Q: The target is a MarR family winged helix-turn-helix transcriptional regulator from Actinomycetes: MDVPREDPASTADTTPPLTRRVGYVLKQALGLMRARMDEDLRPHGLTVPQYACLELLHGPADESPLELTNAELARGAFVSAQSMNQVVKTLHDRGLVERPAESVSGRRQPVRLTAAGRAAVTAAQGEVRAIEKRMLAPLTAAEGEATVAALTAMVAALHERPD

The starting binder is a nanobody, numbered sequentially rather than by an antibody scheme: QVQLVESGGGLVQAGGTLKLSCAASGSLAGIISMAWYRQAPGKQRELVASISSADFTNYADSVKGRFTISKDNAENTLYLRMNSLKPEDTAVYYCKALQNLRFGLYDYWGQGTQVTVSS

Structure prediction before any mutation:
Amino acid sequence: MDVPREDPASTADTTPPLTRRVGYVLKQALGLMRARMDEDLRPHGLTVPQYACLELLHGPADESPLELTNAELARGAFVSAQSMNQVVKTLHDRGLVERPAESVSGRRQPVRLTAAGRAAVTAAQGEVRAIEKRMLAPLTAAEGEATVAALTAMVAALHERPD
Amino acid sequence: QVQLVESGGGLVQAGGTLKLSCAASGSLAGIISMAWYRQAPGKQRELVASISSADFTNYADSVKGRFTISKDNAENTLYLRMNSLKPEDTAVYYCKALQNLRFGLYDYWGQGTQVTVSS
């Protein structure tokens, strides 16, 4: 009779306590991150969803704003289309985004940053980046990379089984 | 932006083995998962196996112990080794990639390859 190998899944109880379940800890981390973002964005006059919209439009092309539809923005910010419609309306009313007179991309109802919108997101980026840095500070570079990899795998797993 | 081409399907006797390949090309940055799905006649498409970019795998219960998913990152190719094939494994097998970009998650599908297991 061979001795059973110790299985990592066997040593990790199938019903762990609430505070050791990954879903619960994720909710805690997200909740704390969101609270810090709300606090740090308030002096900039931005809510978290407003900042997310501006950040998506800011894009990798720093000289030119991106043109994105409300649907693309909602998808990228992980909010409903209705929620993003309200965000875009508010940002438009504040002069931070605009709709081009002629659509360059041919997309329906696209928006882009104004000069004021670009200034607003640029002024606030430091606050958001500092929160990310603080979250990773107790981790080594390898641990941070492993954390991102594990969370990414969980995203894929949940996406592969939407029903 | 992502193109997937399956190969390796065919006719095989029950108990036999096949290895499916899926060659990926195009803009591959941000792919976080690849998977094999299958669709038998008159049935819904179902997940067979998936592999994340960090090599975490998942298998449908019906194929566990018989099928193995793997990837070759240098060749951008996904594999499915199918052992102990059964007639109920007969289906069109599809390769799928999941890409995570700043505008969201995007799915890409291959055209499929037929696997037929005769009794």
């Amino acid at each position: 009779m061979d001795v059973p190998r110790e299985d990592p899944a066997s040593t990790a109880d199938t019903t762990p306590p609430l505070t050791r379940r990954v879903g619960y800890v994720l909710k805690q981390a997200l909740g704390l991150m969101r609270a810090r973002m709300d606090e740090d964005l308030r002096p900039h006059g931005l809510t978290v969803p407003q900042y997310a919209c501006l950040e998506l439009l800011h894009g990798p092309a720093d000289e030119s704003p991106l043109e994105l539809t409300n649907a693309e923005l909602a998808r990228g910010a992980f909010v409903s289309a209705q929620s993003m419609n309200q965000v875009v309306k508010t940002l438009h009313d504040r002069g931070l985004v605009e709709r081009p007179a002629e659509s360059v991309s041919g997309r329906r109802q696209p928006v882009r940053l104004t000069a004021a919108g670009r200034a607003a997101v640029t002024a606030a980026q430091g606050e958001v980046r500092a929160i990310e840095k603080r979250m990773l500070a107790p981790l080594t570079a390898a641990e941070g990379e492993a954390t991102v990899a594990a969370l990414t795998a969980m995203v894929a797993a949940l996406h592969e089984r939407p029903d | 932006q992502v193109q997937l081409v399956e190969s390796g399907g065919g006719l095989v006797q029950a108990g036999g083995t096949l290895k499916l390949s899926c060659a990926a090309s195009g803009s591959l940055a941000g792919i976080i998962s690849m998977a094999w799905y299958r669709q038998a006649p008159g049935k819904q498409r179902e997940l067979v196996a998936s592999i994340s970019s960090a090599d975490f795998t998942n298998y449908a219960d019906s194929v566990k112990g018989r099928f193995t998913i793997s990837k070759d990152n240098a060749e951008n190719t996904l594999y499915l080794r199918m052992n102990s094939l059964k007639p109920e494994d007969t289906a069109v097998y599809y390769c799928k990639a999941l890409q995570n970009l700043r505008f969201g998650l995007y799915d890409y599908w291959g055209q499929g390859t037929q696997v037929t297991v005769s009794s």

Where do they meet?

A: All structures and outcomes here are predictions, with no measurements behind them. The nanobody covers the target's helix around Ala153, Ala156 and His159. Binder Ser33, Tyr37 and Lys96 converge on target Glu160 just beyond it, while CDR3 also reaches target Pro60, Leu68 and Arg75.

Q: What comes of changing arginine 102 to lysine and tyrosine 106 to lysine in CDR3?

A: Predicted affinity is essentially unchanged, so the starting design remains the current lead. Residue 102 trades target Gly59 and Pro60 for Leu56, and residue 106 gives up a glancing contact with target Arg75. Binder Ser33 also loses its hydrogen bond, without evident net cost.

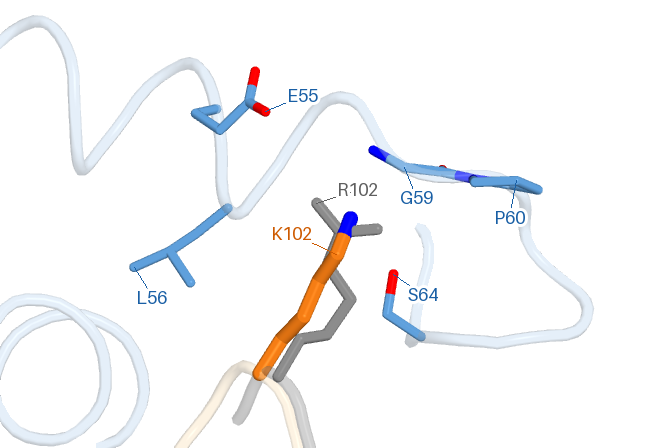
Arginine 102 to lysine near target Leu56, Gly59 and Pro60, with the old side chain gray, the new orange and target residues blue. Here and below, any dashes link polar atoms that lie close in one sampled model; the description keeps to bonds found in a majority of the models.

Q: And asparagine 58 to arginine in CDR2, with glycine 104 to glutamate in CDR3?

A: Predicted binding is much weaker, and no reliable pose emerges. Asn58 has no lasting target contact, while Gly104 grazes target Arg75 and Gly76. A side chain may not fit there, though either replacement could be responsible.

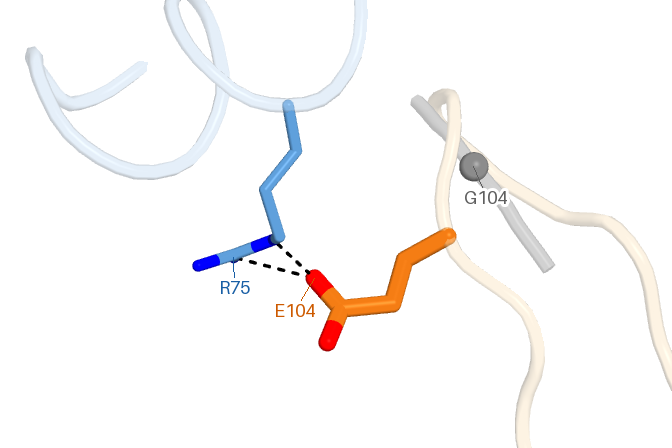
Glycine 104 to glutamate beside target Arg75.

Q: What about phenylalanine 103 to tryptophan, tyrosine 106 to phenylalanine and aspartate 107 to leucine, all in CDR3?

A: The predicted effect is negative, and the nanobody sits differently. Phe103 lies against target Leu66 and Leu68, whereas Trp103 only brushes target Phe78. Residue 106 moves onto target Val155 and His159, and leucine cannot make aspartate's hydrogen bond to that histidine.

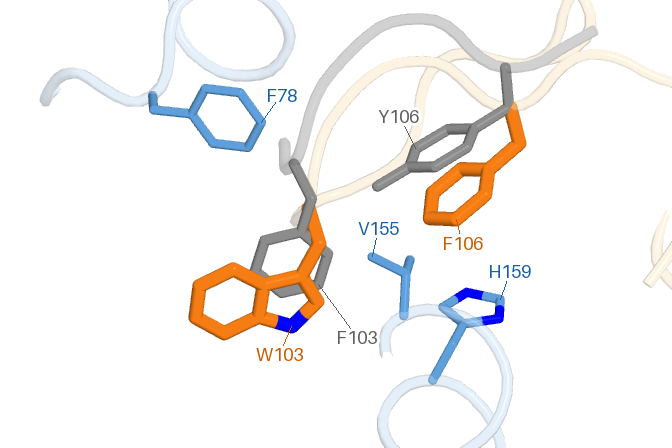
Phenylalanine 103 to tryptophan and tyrosine 106 to phenylalanine near target Phe78, Val155 and His159, with the old binder overlaid on the new pose.

Q: How do serine 53 to aspartate and asparagine 58 to leucine fare in CDR2?

A: Predicted affinity increases, and this variant becomes the current lead. Neither original residue steadily touches the target, and afterward Asp53 merely grazes target Thr152, so direct contacts explain little. The benefit may be indirect: binder Arg45 gains a salt bridge to target Asp163, and binder Phe56 reaches target Ala149.

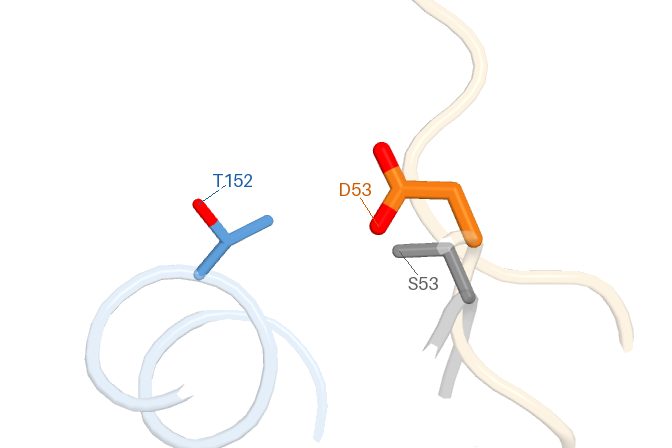
Serine 53 to aspartate beside target Thr152.

Q: From there, what of serine 52 to arginine in CDR2 and aspartate 107 to leucine in CDR3?

A: The pair is computed to be strongly unfavorable, leaving the pose uncertain. Ser52 sits against target Ala153, where arginine is plausibly too bulky, and Leu107 again removes a hydrogen-bonding partner for target His159.

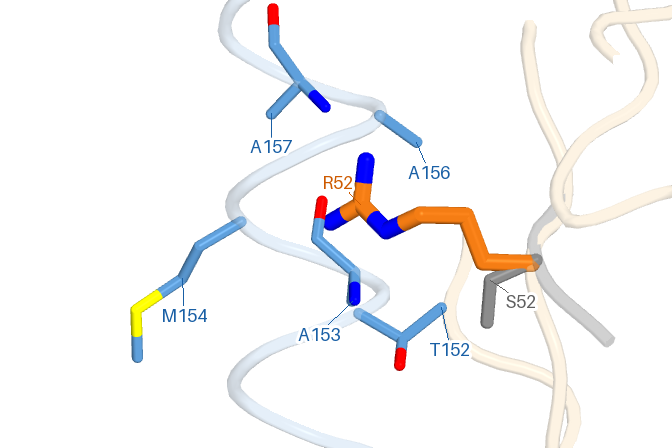
Serine 52 to arginine near target Ala153 and Ala156, overlaid on the earlier design's pose.

Q: Suppose CDR3 takes leucine 98 to glutamate and leucine 105 to isoleucine?

A: Predicted affinity decreases sharply, and the variant cannot be placed with confidence. The two leucines cover target Val155, Ala156 and His159. Glutamate would bring negative charge near target Glu160, a possible cause, though isoleucine's different branching may also matter.

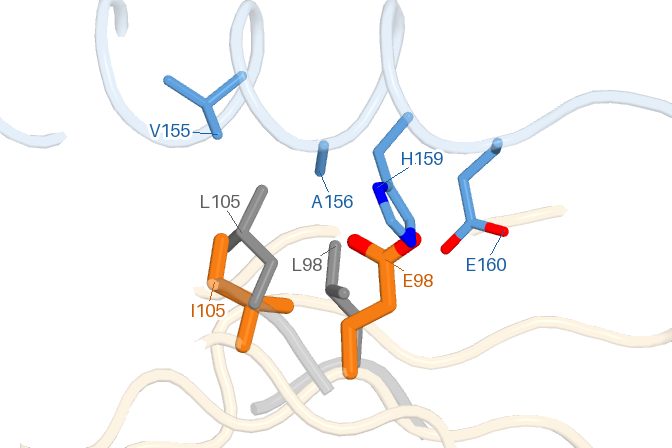
Leucine 98 to glutamate and leucine 105 to isoleucine near target Val155, His159 and Glu160, overlaid on the earlier design's pose.

Q: What about one replacement per CDR: alanine 35 to asparagine, serine 52 to threonine and arginine 102 to lysine?

A: Predicted binding is far weaker, and the pose shifts. Residue 102 swaps a salt bridge with target Glu63 for one with Glu72, residue 52 slides from target Ala153 to Ala149, and residue 35 loses its faint contact with target Glu160. Binder Ser33 and Tyr37 both lose their hydrogen bonds to that glutamate, which may outweigh the gains.

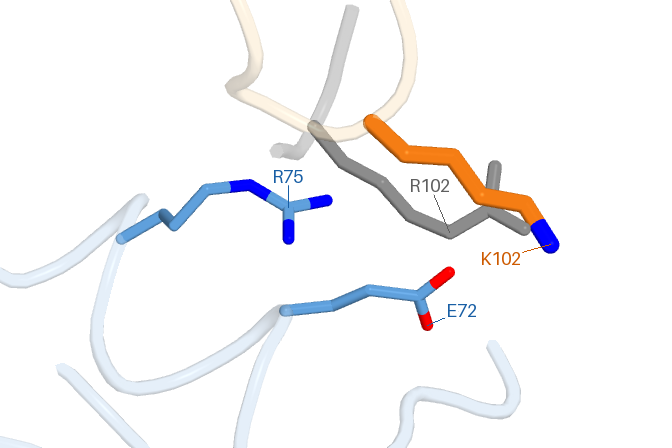
Arginine 102 to lysine near target Glu72 and Arg75, with the old binder overlaid on the new pose.

Q: And glycine 30 to asparagine in CDR1, with aspartate 53 to serine and leucine 105 to proline?

A: The predicted effect is strongly negative. Residue 30 stays clear of the target, but Pro105 loses leucine's contact with target Val155 and scarcely reaches His159; proline may also distort the loop. Ser53 makes no steady contact, and the current lead's links to target Asp163 and Ala149 disappear.

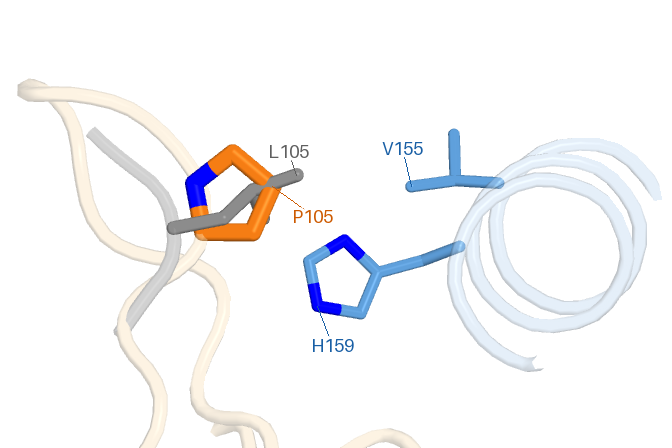
Leucine 105 to proline beside target Val155 and His159.

Q: What follows from phenylalanine 56 to tyrosine in CDR2, plus phenylalanine 103 to leucine and leucine 105 to phenylalanine?

A: Predicted binding is stronger, making this the current lead. Tyr56 adds target Ala150 to its contacts with Ala149 and Ala153, and Leu103 still meets target Leu68. Phe105 keeps target Val155 and His159 and adds Phe78, suggesting that its ring spans this largely nonpolar patch better. Both CDR3 residues make backbone hydrogen bonds to target Arg75, although the salt bridge to target Asp163 goes. The credit belongs to the three replacements jointly.

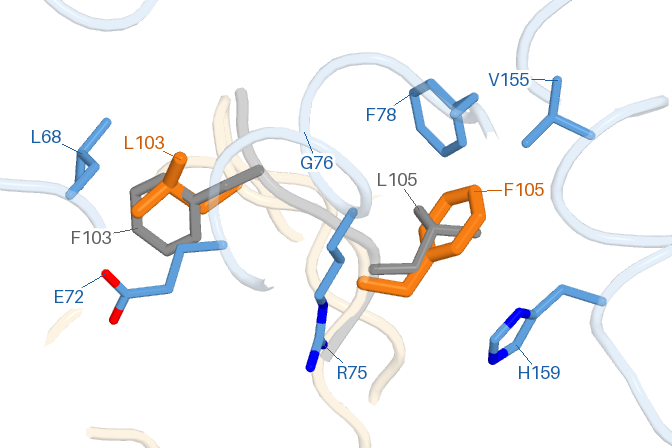
Phenylalanine 103 to leucine and leucine 105 to phenylalanine among target Leu68, Arg75, Phe78, Val155 and His159.

Q: What if aspartate 55 to glycine in CDR2 accompanies two reversions, tyrosine 56 to phenylalanine and leucine 103 to phenylalanine?

A: Predicted affinity decreases. Residue 56 loses target Ala150, while residue 103 gains target Leu66, so extra contact there is no guarantee of benefit. Residue 55 has no steady contact either way, though glycine might loosen CDR2.

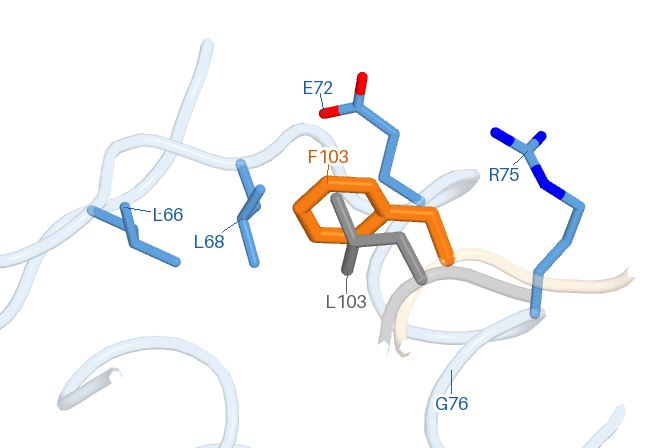
Leucine 103 to phenylalanine near target Leu66, Leu68 and Arg75.

Q: How about serine 33 to threonine in CDR1, with tyrosine 56 to leucine?

A: This variant is computed to be unfavorable. Thr33 lacks serine's hydrogen bond to target Glu160, and Leu56 only skims Ala153 of the three target alanines. Their small side chains probably offer a surface suited to a flat ring.

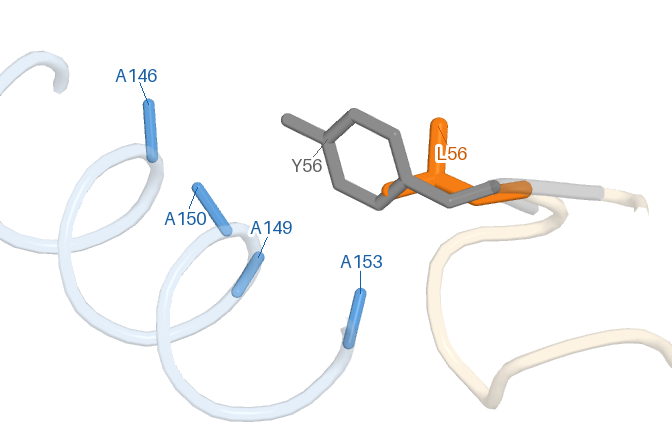
Tyrosine 56 to leucine beside target Ala149, Ala150 and Ala153.

Q: And isoleucine 32 to valine in CDR1, with phenylalanine 105 to leucine and aspartate 107 to serine?

A: There is a large decrease in predicted affinity. Val32 preserves the contact with target Thr152, but Leu105 lets go of target Phe78 and His159, and Ser107 lacks the hydrogen bond to that histidine. A new one from binder Lys96 apparently cannot compensate.

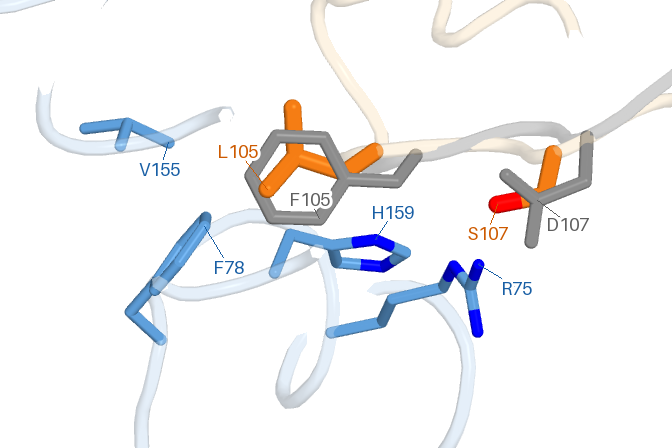
Phenylalanine 105 to leucine and aspartate 107 to serine near target Phe78, Val155 and His159.

Q: What do leucine 98 to glutamine, leucine 103 to isoleucine and phenylalanine 105 to methionine do?

A: Predicted binding is about the same, and the current lead stays. Gln98 retains leucine's packing and adds hydrogen bonds to target Glu160 and the Ala156 backbone. Ile103 adds target Glu72, while Met105 loses target Phe78 and Arg75. The gains and losses may cancel.

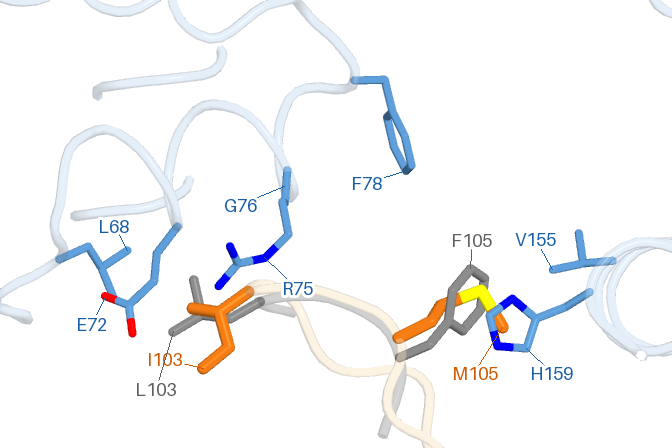
Leucine 103 to isoleucine and phenylalanine 105 to methionine among target Leu68, Glu72, Phe78 and His159.

Q: What about phenylalanine 105 to tryptophan with aspartate 107 to threonine?

A: Together they have a negative predicted effect. Trp105 still covers target Phe78, Val155 and His159 but loses the backbone hydrogen bond to target Arg75. Thr107 loses the bond to target His159, and either loss could matter.

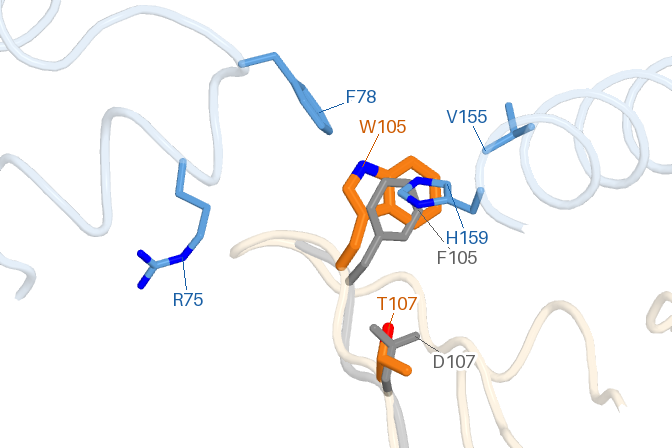
Phenylalanine 105 to tryptophan and aspartate 107 to threonine near target Arg75, Phe78 and His159.

Q: And serine 33 to glutamate, tyrosine 56 to glycine and leucine 103 to phenylalanine?

A: That combination is computed to be highly unfavorable, with no dependable pose. Glu33 would probably repel target Glu160, serine's former partner, and Gly56 leaves nothing to cover the target alanines. Phe103 fits beside target Leu68 in earlier designs, so it seems a less likely cause.

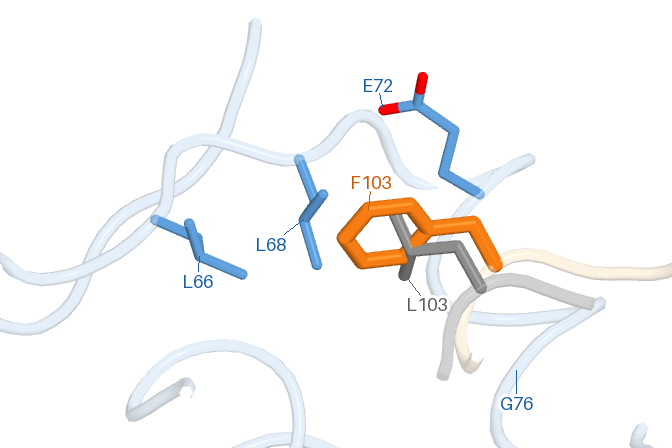
Leucine 103 to phenylalanine near target Leu66, Leu68 and Glu72.

Q: Which design is best overall?

A: The one combining serine 53 to aspartate, phenylalanine 56 to tyrosine, asparagine 58 to leucine, phenylalanine 103 to leucine and leucine 105 to phenylalanine. Its predicted binding is much stronger than the starting design's, with moderate confidence in the interface. Its sequence is: QVQLVESGGGLVQAGGTLKLSCAASGSLAGIISMAWYRQAPGKQRELVASISDADYTLYADSVKGRFTISKDNAENTLYLRMNSLKPEDTAVYYCKALQNLRLGFYDYWGQGTQVTVSS

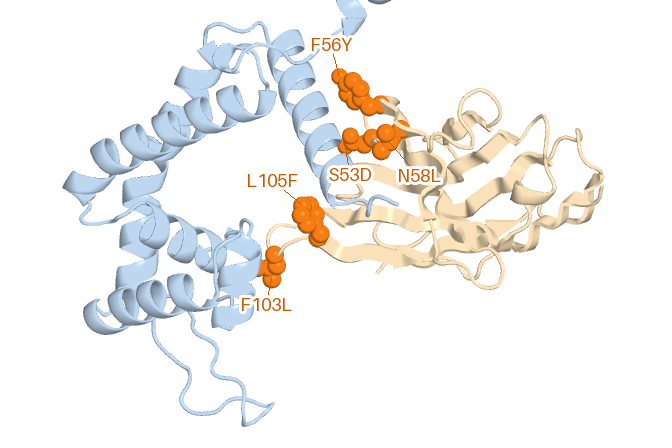
The whole final complex, with the target pale blue, the binder pale orange and side chains that differ from the start as orange spheres.

Q: So what does this target want from a binder?

A: The predictions favor polar partners for target Glu160, supplied by binder Ser33, Tyr37 and Lys96, and an aromatic ring at binder position 56 across the target alanines. Around target His159 they favor binder Leu98, Phe105, which also reaches target Phe78, and a hydrogen-bonding Asp107. Binder Leu103 suits target Leu68, and glutamine, isoleucine and methionine are tolerated together at 98, 103 and 105.

Because replacements come in groups, single-position lessons remain inferences. With that caution, the predictions argue against negative charge at binder positions 33 and 98, added bulk at 52 and 104, proline at 105, losing the ring at 56, and replacing Asp107.